# Designing a nanobody against PrsL

The target is PrsL from Streptomyces.

Target sequence: MRIADARHFATEYLARSQRGRRSPLPESASEAVHLVVSELITNSVKYGADPIELTLSLADDTVTVTVRDGDTTLPAPKPADPARVGQHGLEIVAALSQAVDVRREPSGKRITARIALD

Starting nanobody, numbered sequentially along the chain: QVQLVESGGGLVQPGRSLRLSCAASGYTISSELVAWYRQAPGKQRELVASILGSRITRYADSVKGRFTISRDNGKNTVYLQMNSLKPEDTAVYYCNVLLDDYWGQGTQVTVSS

The two are predicted to dock like this:
């Protein structure tokens, strides 16, 4: 899966979700979802393994972003470190998410981020 | 040229309040993802609160209900209102713009009787 395809999928998902709403989703909500999708997919591309799968769901003004990949090695979110450059993706996910769950599965791992849009 | 300056830290008694400010110069933070981190002696730096835009906010479980992050785009500043302070909130507090990885120098908060 390419990052650009994942972002396009998220854009179309959010657009479809907007159609049932009385007010539009805030632009910052869309930005948060795109950032989380980009960082999780980048993590799986760089440090995980194929196959990579993206799932989105929206309920009660919470978007759930789930990325699965074929590598059973679990990452841990790390505290931000001013001396470290270029390894802050999961820190960004944690900063945008109400909850982040990392779980090993029989054939890989699953990372789930819950993003409150309100 | 880019500078983030934290201020508002100090020594306070338990139960009191402080408001931290993160003022930016050379950089517009009005819509950016900005976070407050803290680091207590001997511990790793941890996320306290974050804000994206005006409505997407996150808080560590240890501060929910007591701390509020906000922004004033007219002043190019992000705030952390800290109520009901406890000794375990003692730390250096840092402001961070996550996407561009800009950090302030930190401001000390000490909660002690």
């Amino acid at each position: 899966m390419r990052i650009a395809d994942a972002r396009h999928f998220a854009t179309e998902y959010l657009a479809r979700s907007q159609r049932g709403r009385r007010s539009p989703l805030p632009e910052s909500a869309s930005e948060a979802v795109h950032l989380v999708v980009s960082e999780l997919i980048t993590n799986s591309v760089k440090y995980g393994a194929d196959p990579i799968e993206l799932t989105l769901s929206l309920a009660d003004d919470t978007v759930t972003v789930t990325v699965r990949d074929g590598d059973t090695t679990l990452p841990a979110p790390k505290p931000a470190d001013p001396a470290r450059v270029g390894q802050h993706g999961l820190e960004i996910v944690a900063a945008l998410s109400q909850a982040v769950d990392v779980r090993r599965e029989p054939s890989g791992k699953r990372i789930t981020a819950r993003i409150a849009l309100d | 040229q880019v500078q983030l300056v934290e201020s508002g830290g100090g020594l306070v008694q338990p139960g009191r309040s402080l408001r931290l400010s993160c003022a930016a110069s050379g950089y517009t933070i009005s819509s950016e993802l900005v976070a407050w981190y803290r680091q207590a002696p001997g511990k790793q730096r941890e996320l306290v609160a974050s804000i994206l835009g005006s409505r997407i906010t996150r808080y560590a479980d240890s501060v929910k209900g007591r701390f509020t992050i906000s922004r004033d785009n007219g002043k190019n500043t992000v705030y952390l209102q800290m109520n009901s302070l406890k000794p375990e909130d003692t730390a250096v507090y840092y402001c961070n713009v996550l996407l561009d990885d800009y950090w302030g120098q930190g401001t000390q908060v000490t909660v002690s009787s």

All structures and outcomes here are computed predictions, and none has been checked by experiment.

## The CDR2 and CDR1 loops

Would the nanobody's R58→H mutant bind the target better or worse than the starting design?

Result: Far worse, by prediction. R58 in CDR2 lies against target A95, L96, S97 and Q98 and hydrogen-bonds to the backbone of S97. The mutant has no reliable placement on the target, perhaps because histidine cannot match arginine's reach. The starting sequence remains the working design.

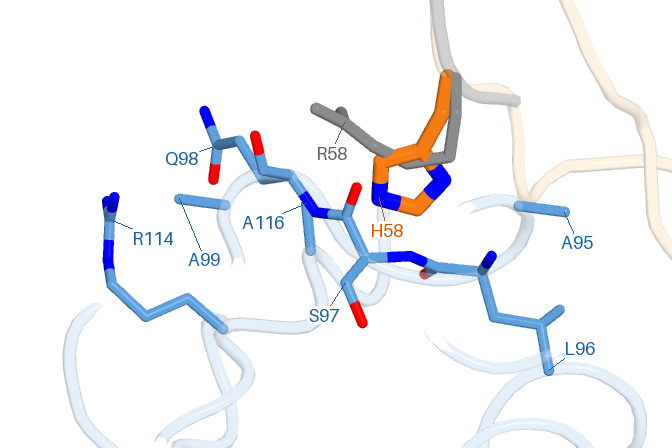
R58→H, with the old side chain gray, the new one orange and target residues blue, including A95, L96, S97 and Q98. Each close-up shows one of several predicted models, with close polar atoms joined by dashes; the text counts only contacts that most of the models share.

Does L33→D affect how the nanobody binds the target?

Result: It seems to: predicted binding weakens sharply. L33 in CDR1 rests on target L96, whereas the mutant finds no dependable fit. Aspartate probably pays a high price for shedding water beside a hydrophobic side chain.

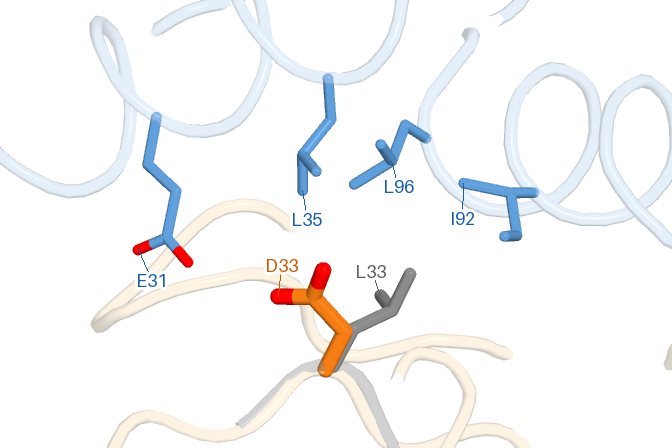
L33→D beside target E31, L35, I92 and L96.

Is L52→S harmful or helpful to the complex?

Result: Very harmful, in the model. L52 in CDR2 nestles among target E31, A32 and L96, linking two helices. With serine the binding arrangement is uncertain, which suggests that a small polar group cannot replace this nonpolar bulk.

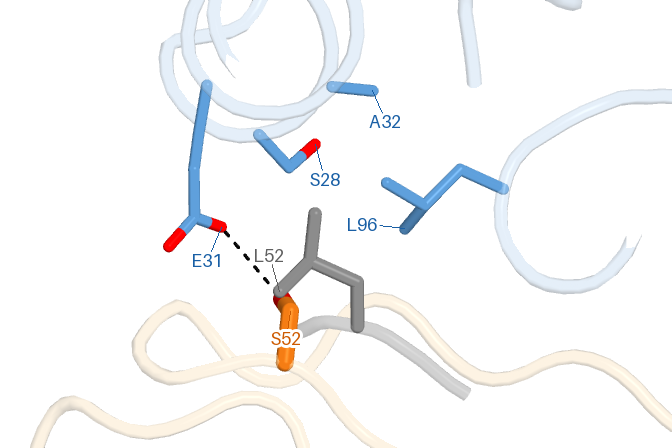
L52→S with target S28, E31, A32 and L96.

Does binding rise after S31→N?

Result: No, predicted binding stays flat. S31 in CDR1 has no consistent contact with the target, and asparagine only grazes target E31. So faint a touch apparently adds little, and the working design keeps serine.

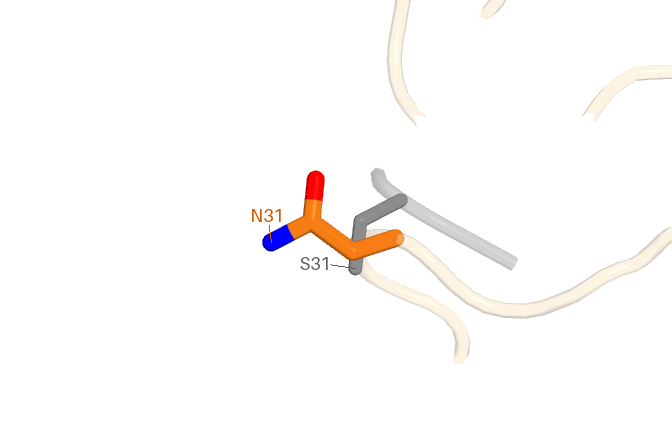
S31→N, with no target residue near enough to draw.

Would the L52→G mutant bind better or worse than the working design?

Result: Much worse, by prediction. Glycine removes the side chain that meets target E31, A32 and L96, and no convincing complex forms. Together with the serine mutant, this points to a need for leucine's packing here.

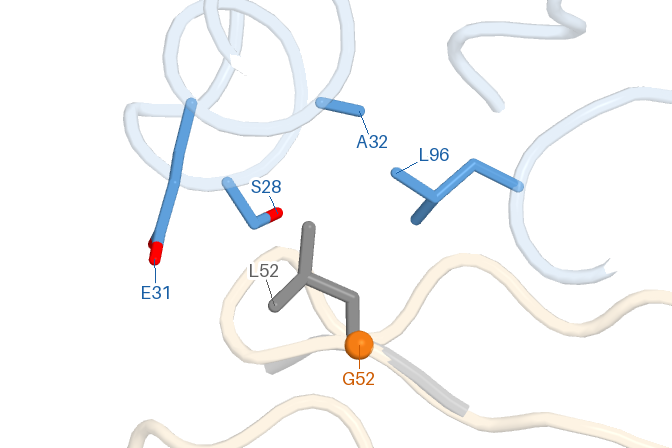
L52→G with target S28, E31, A32 and L96.

## Charged side chains in CDR3 and CDR2

Does D101→Y affect how the nanobody binds?

Result: It appears to: modelled binding weakens greatly. D101 in CDR3 hydrogen-bonds to target H88, while the mutant's position on the target is unresolved. Tyrosine removes a negative charge and adds a large ring, and either could be responsible.

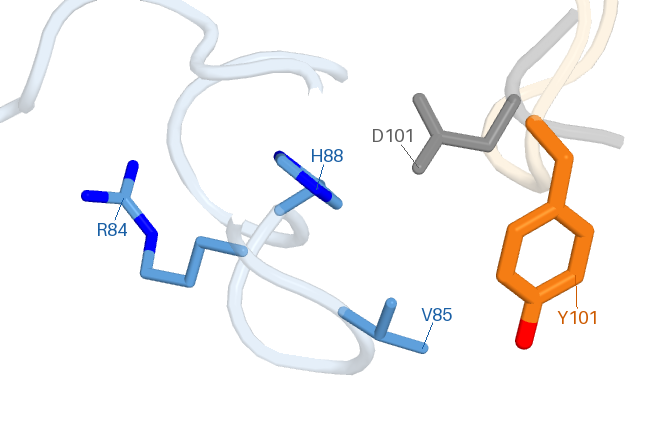
D101→Y near target R84, V85 and H88.

Is R58→S harmful or helpful to the complex?

Result: It is predicted to be very harmful. Serine can form hydrogen bonds, but is probably too short to reach the target's S97 backbone or cover A95 through Q98 as arginine does. The mutant cannot be placed with confidence.

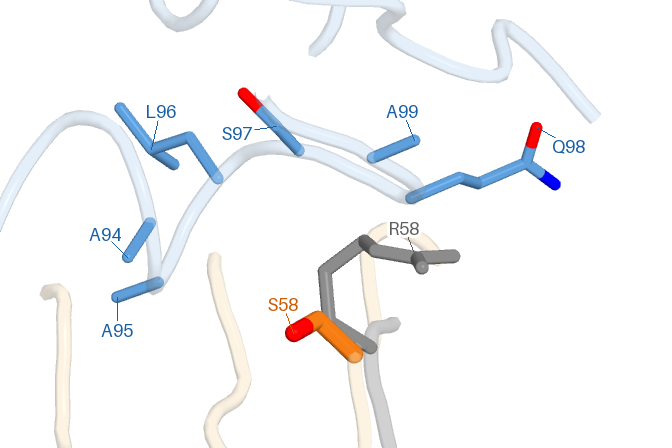
R58→S alongside target residues A94 through A99.

Does binding rise after R58→L?

Result: No, predicted binding falls steeply. Leucine offers nonpolar surface but cannot donate arginine's hydrogen bond to the target's S97 backbone. No trustworthy arrangement emerges, so hydrophobic character alone seems insufficient here.

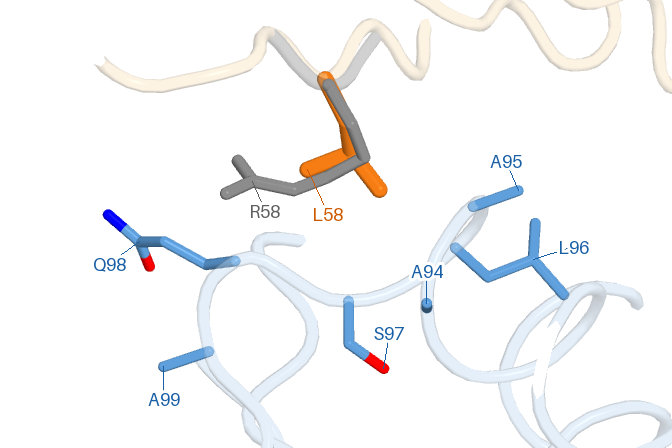
R58→L alongside target residues A94 through A99.

Would the R55→G mutant bind better or worse than the working design?

Result: Far worse, in the model. R55 in CDR2 leans on target P26, and the glycine mutant has no settled position on the target. Glycine offers no side chain in exchange and may also make the loop too flexible.

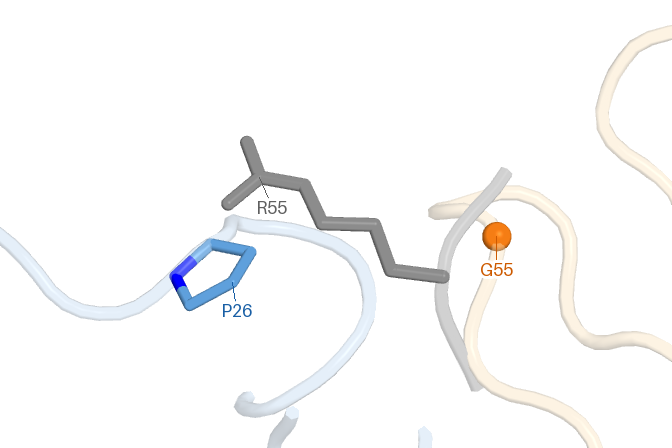
R55→G beside target P26.

Does R55→S affect how the nanobody binds?

Result: It seems to: predicted binding improves. The contact with target P26 gives way to a hydrogen bond with target S28, and elsewhere nanobody D101 now presses against target H88. Arginine is thus dispensable, and serine may succeed where glycine fails by supplying a hydroxyl and a less flexible backbone. R55→S joins the working design.

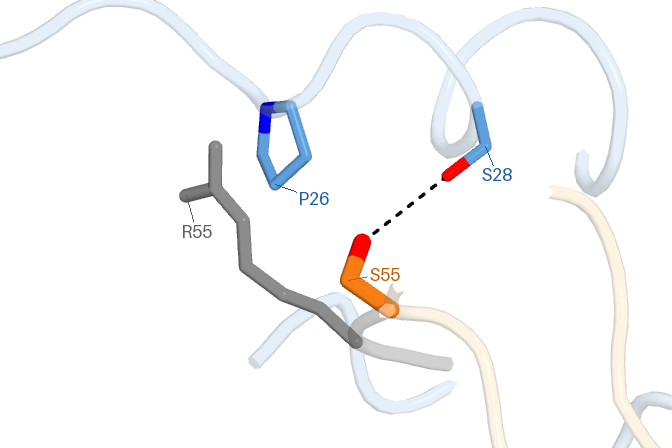
R55→S with target P26 and S28.

## CDR3 and the CDR1 edge

Is L98→M harmful or helpful to the complex?

Result: Neither; the prediction is roughly neutral. In the working design, L98 in CDR3 touches target I92 and makes a backbone hydrogen bond to target H88. Methionine spreads across target E91, I92 and A95 but lacks that bond, while nanobody I56 gains contact with target A29. The gains and the loss may cancel, and leucine stays.

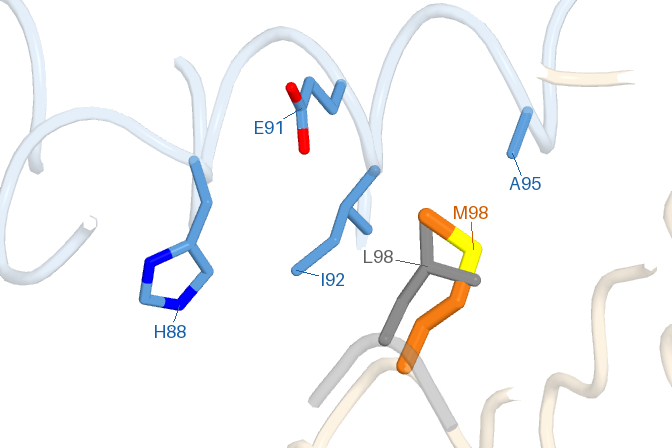
L98→M with target H88, E91, I92 and A95.

Does binding rise after D101→E?

Result: No, computed binding drops sharply. Nanobody D101 sits against target H88, whereas the glutamate mutant has no reliable fit. The charge is unchanged, so the extra methylene probably puts the carboxylate in an unsuitable place.

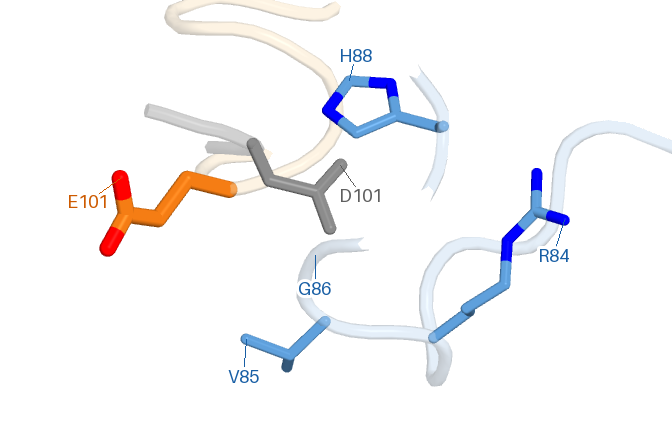
D101→E near target R84, V85, G86 and H88.

Would the S31→G mutant bind better or worse than the working design?

Result: Better, by prediction. Serine and glycine each only brush target E31, so the contacts do not explain the gain. Glycine might let CDR1 adopt a more comfortable backbone shape. S31→G is carried forward alongside R55→S.

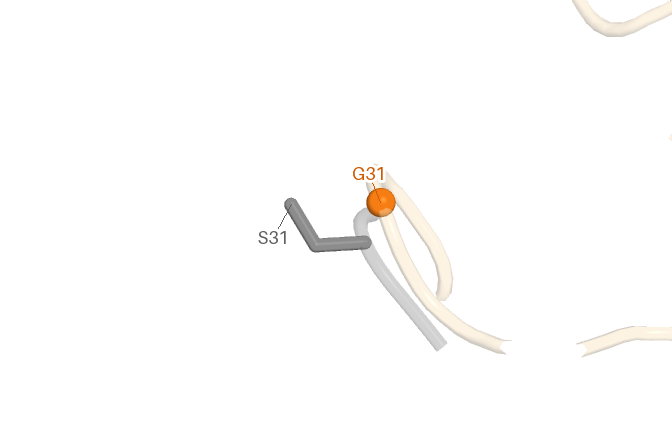
S31→G, with no target residue near enough to draw.

Does L98→W affect how the nanobody binds?

Result: It seems to: modelled binding weakens severely. Leucine fits against target I92 with its backbone bonded to target H88, but the tryptophan mutant yields no credible complex. The large, rigid ring is probably too bulky for this spot on the helix.

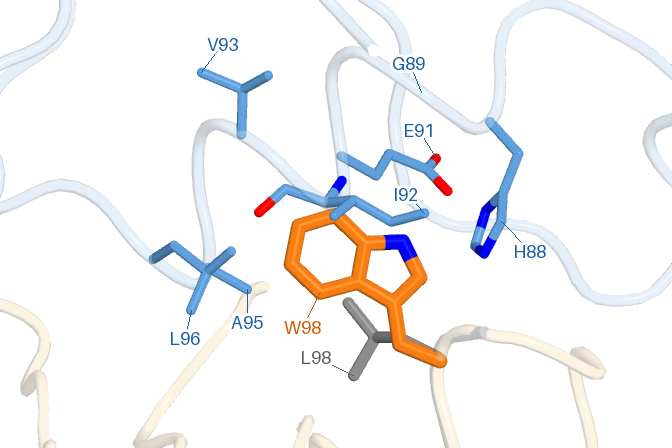
L98→W among target residues including H88, E91, I92 and A95.

Is L98→I harmful or helpful to the complex?

Result: Harmful in the prediction, though less so than tryptophan. Isoleucine keeps the contact with target I92 but loses the backbone hydrogen bond to target H88. Branching next to the backbone may shift the loop, and unlike methionine, isoleucine gains no wider packing to compensate.

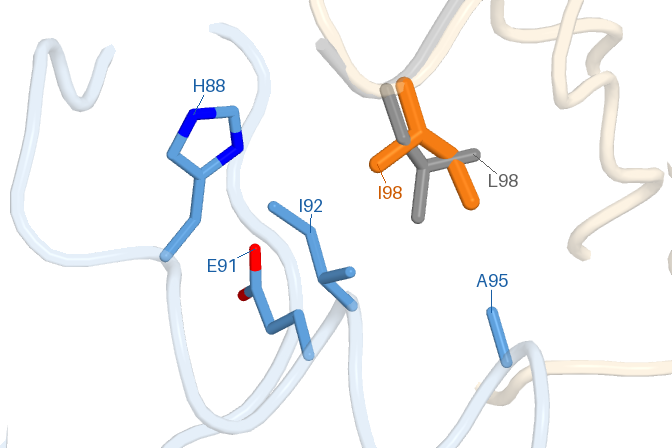
L98→I with target H88, E91, I92 and A95.

## CDR2 and CDR3 along the target's helices

Does binding rise after R58→F?

Result: No, it is predicted to fall a long way. In the current working design, R58 hydrogen-bonds to the backbone of target A94 and S97 and lies against A95 and S97. Phenylalanine leaves the binding arrangement in doubt, probably because its ring cannot replace those bonds.

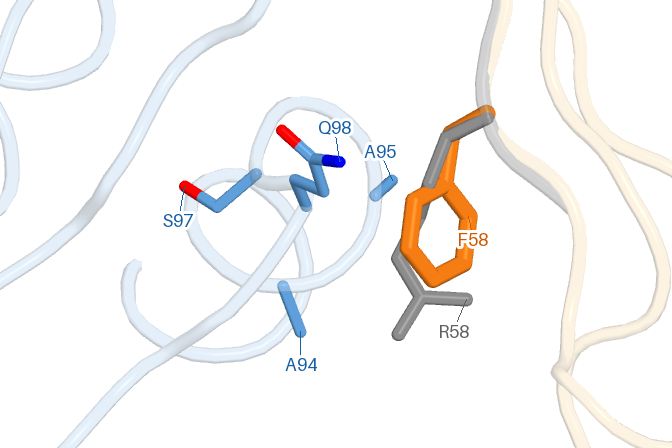
R58→F with target A94, A95, S97 and Q98.

Would the L99→Q mutant bind better or worse than the working design?

Result: Neither; predicted binding is about the same. L99 in CDR3 contacts target L35 and I92, while glutamine retains only L35. The position may be exposed enough to leave the amide in water while the carbon chain packs. The change is not adopted.

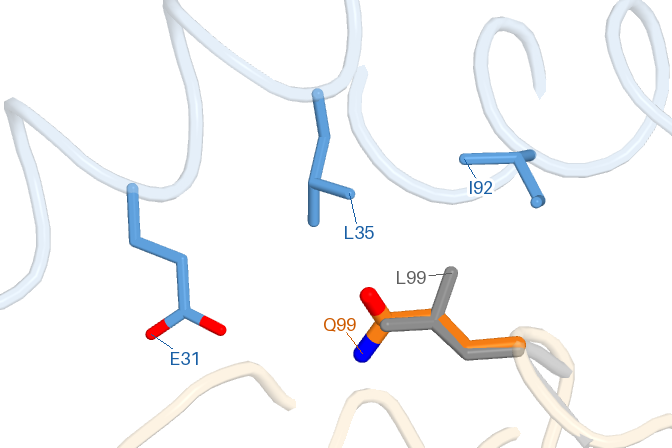
L99→Q with target E31, L35 and I92.

Does L98→P affect how the nanobody binds?

Result: It appears to: computed binding becomes much weaker. Leucine contributes packing on target I92 and a backbone hydrogen bond to target H88, and the mutant cannot be placed reliably. Proline lacks a backbone NH and restricts the chain's shape, either of which could disrupt CDR3.

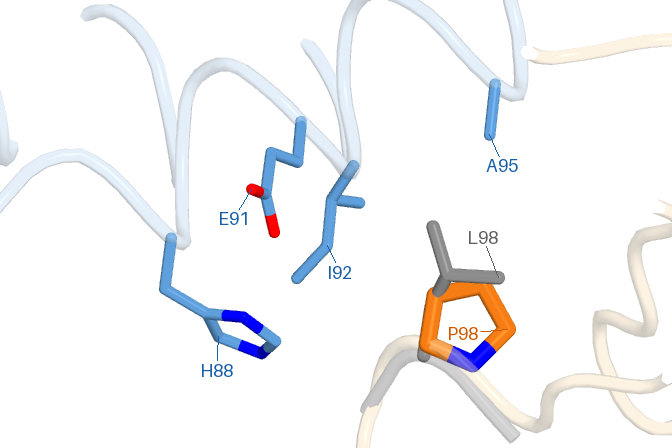
L98→P with target H88, E91, I92 and A95.

Is I56→Y harmful or helpful to the complex?

Result: Helpful, by prediction. In the working design, I56 in CDR2 touches target S28 and L117. Tyrosine gives up L117, covers target S28, A29, A32 and L96, and hydrogen-bonds to the L96 backbone. Its ring and hydroxyl seem well suited to spanning the two helices. Nanobody D101 also gains a salt bridge with target R84, which may contribute. I56→Y is kept.

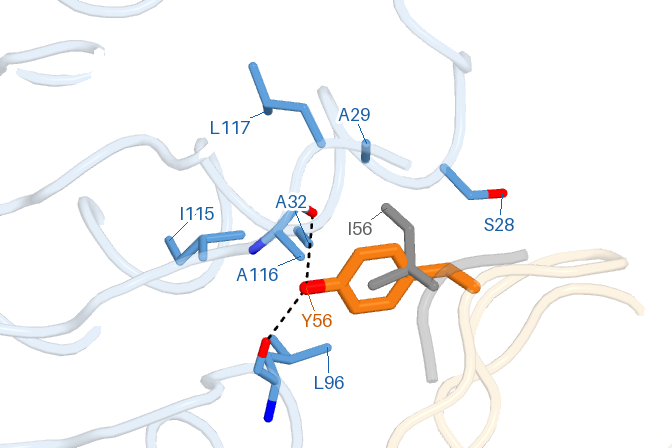
I56→Y among target residues including S28, A29, A32, L96 and L117.

## The whole interface

The best design combines S31→G, R55→S and I56→Y. It is predicted to bind far better than the starting nanobody, although confidence in its modelled interface is only moderate.

Final sequence: QVQLVESGGGLVQPGRSLRLSCAASGYTISGELVAWYRQAPGKQRELVASILGSSYTRYADSVKGRFTISRDNGKNTVYLQMNSLKPEDTAVYYCNVLLDDYWGQGTQVTVSS

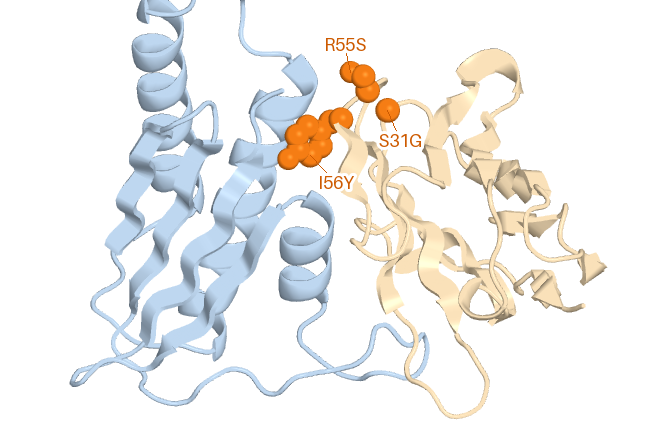
The final complex, with the target pale blue, the nanobody pale orange and the changes S31→G, R55→S and I56→Y as orange spheres.

What does PrsL want from a binder?

The predictions favor nonpolar cover for the helical surface around target A32, L35, I92, A95 and L96. Nanobody L33, L52, Y56 and L98 supply much of it. Leucine is favored over aspartate at 33 and over small residues at 52, while position 56 benefits from an aromatic ring that can also hydrogen-bond. Position 98 accepts leucine or methionine but disfavors isoleucine and especially tryptophan or proline. Position 99 tolerates glutamine. Framework Y37, Q44, R45 and W103 meet the target loop at P79, A80 and P82, and framework L47 meets target A95, though no mutant tests these contacts.

Among the nanobody's polar positions, the predictions favor precise reach. Arginine at 58 far outperforms histidine, serine, leucine and phenylalanine, although it touches only target L96 in the final model, so its earlier hydrogen bonds may not be the whole explanation. Position 101 favors aspartate near target R84 and H88, with tyrosine and even glutamate best avoided. Serine is preferred at 55, though its bond to target S28 does not appear in the final model. Glycine has to be judged site by site: the predictions favor it at 31, on the edge of the interface, and strongly disfavor it at 52 and 55.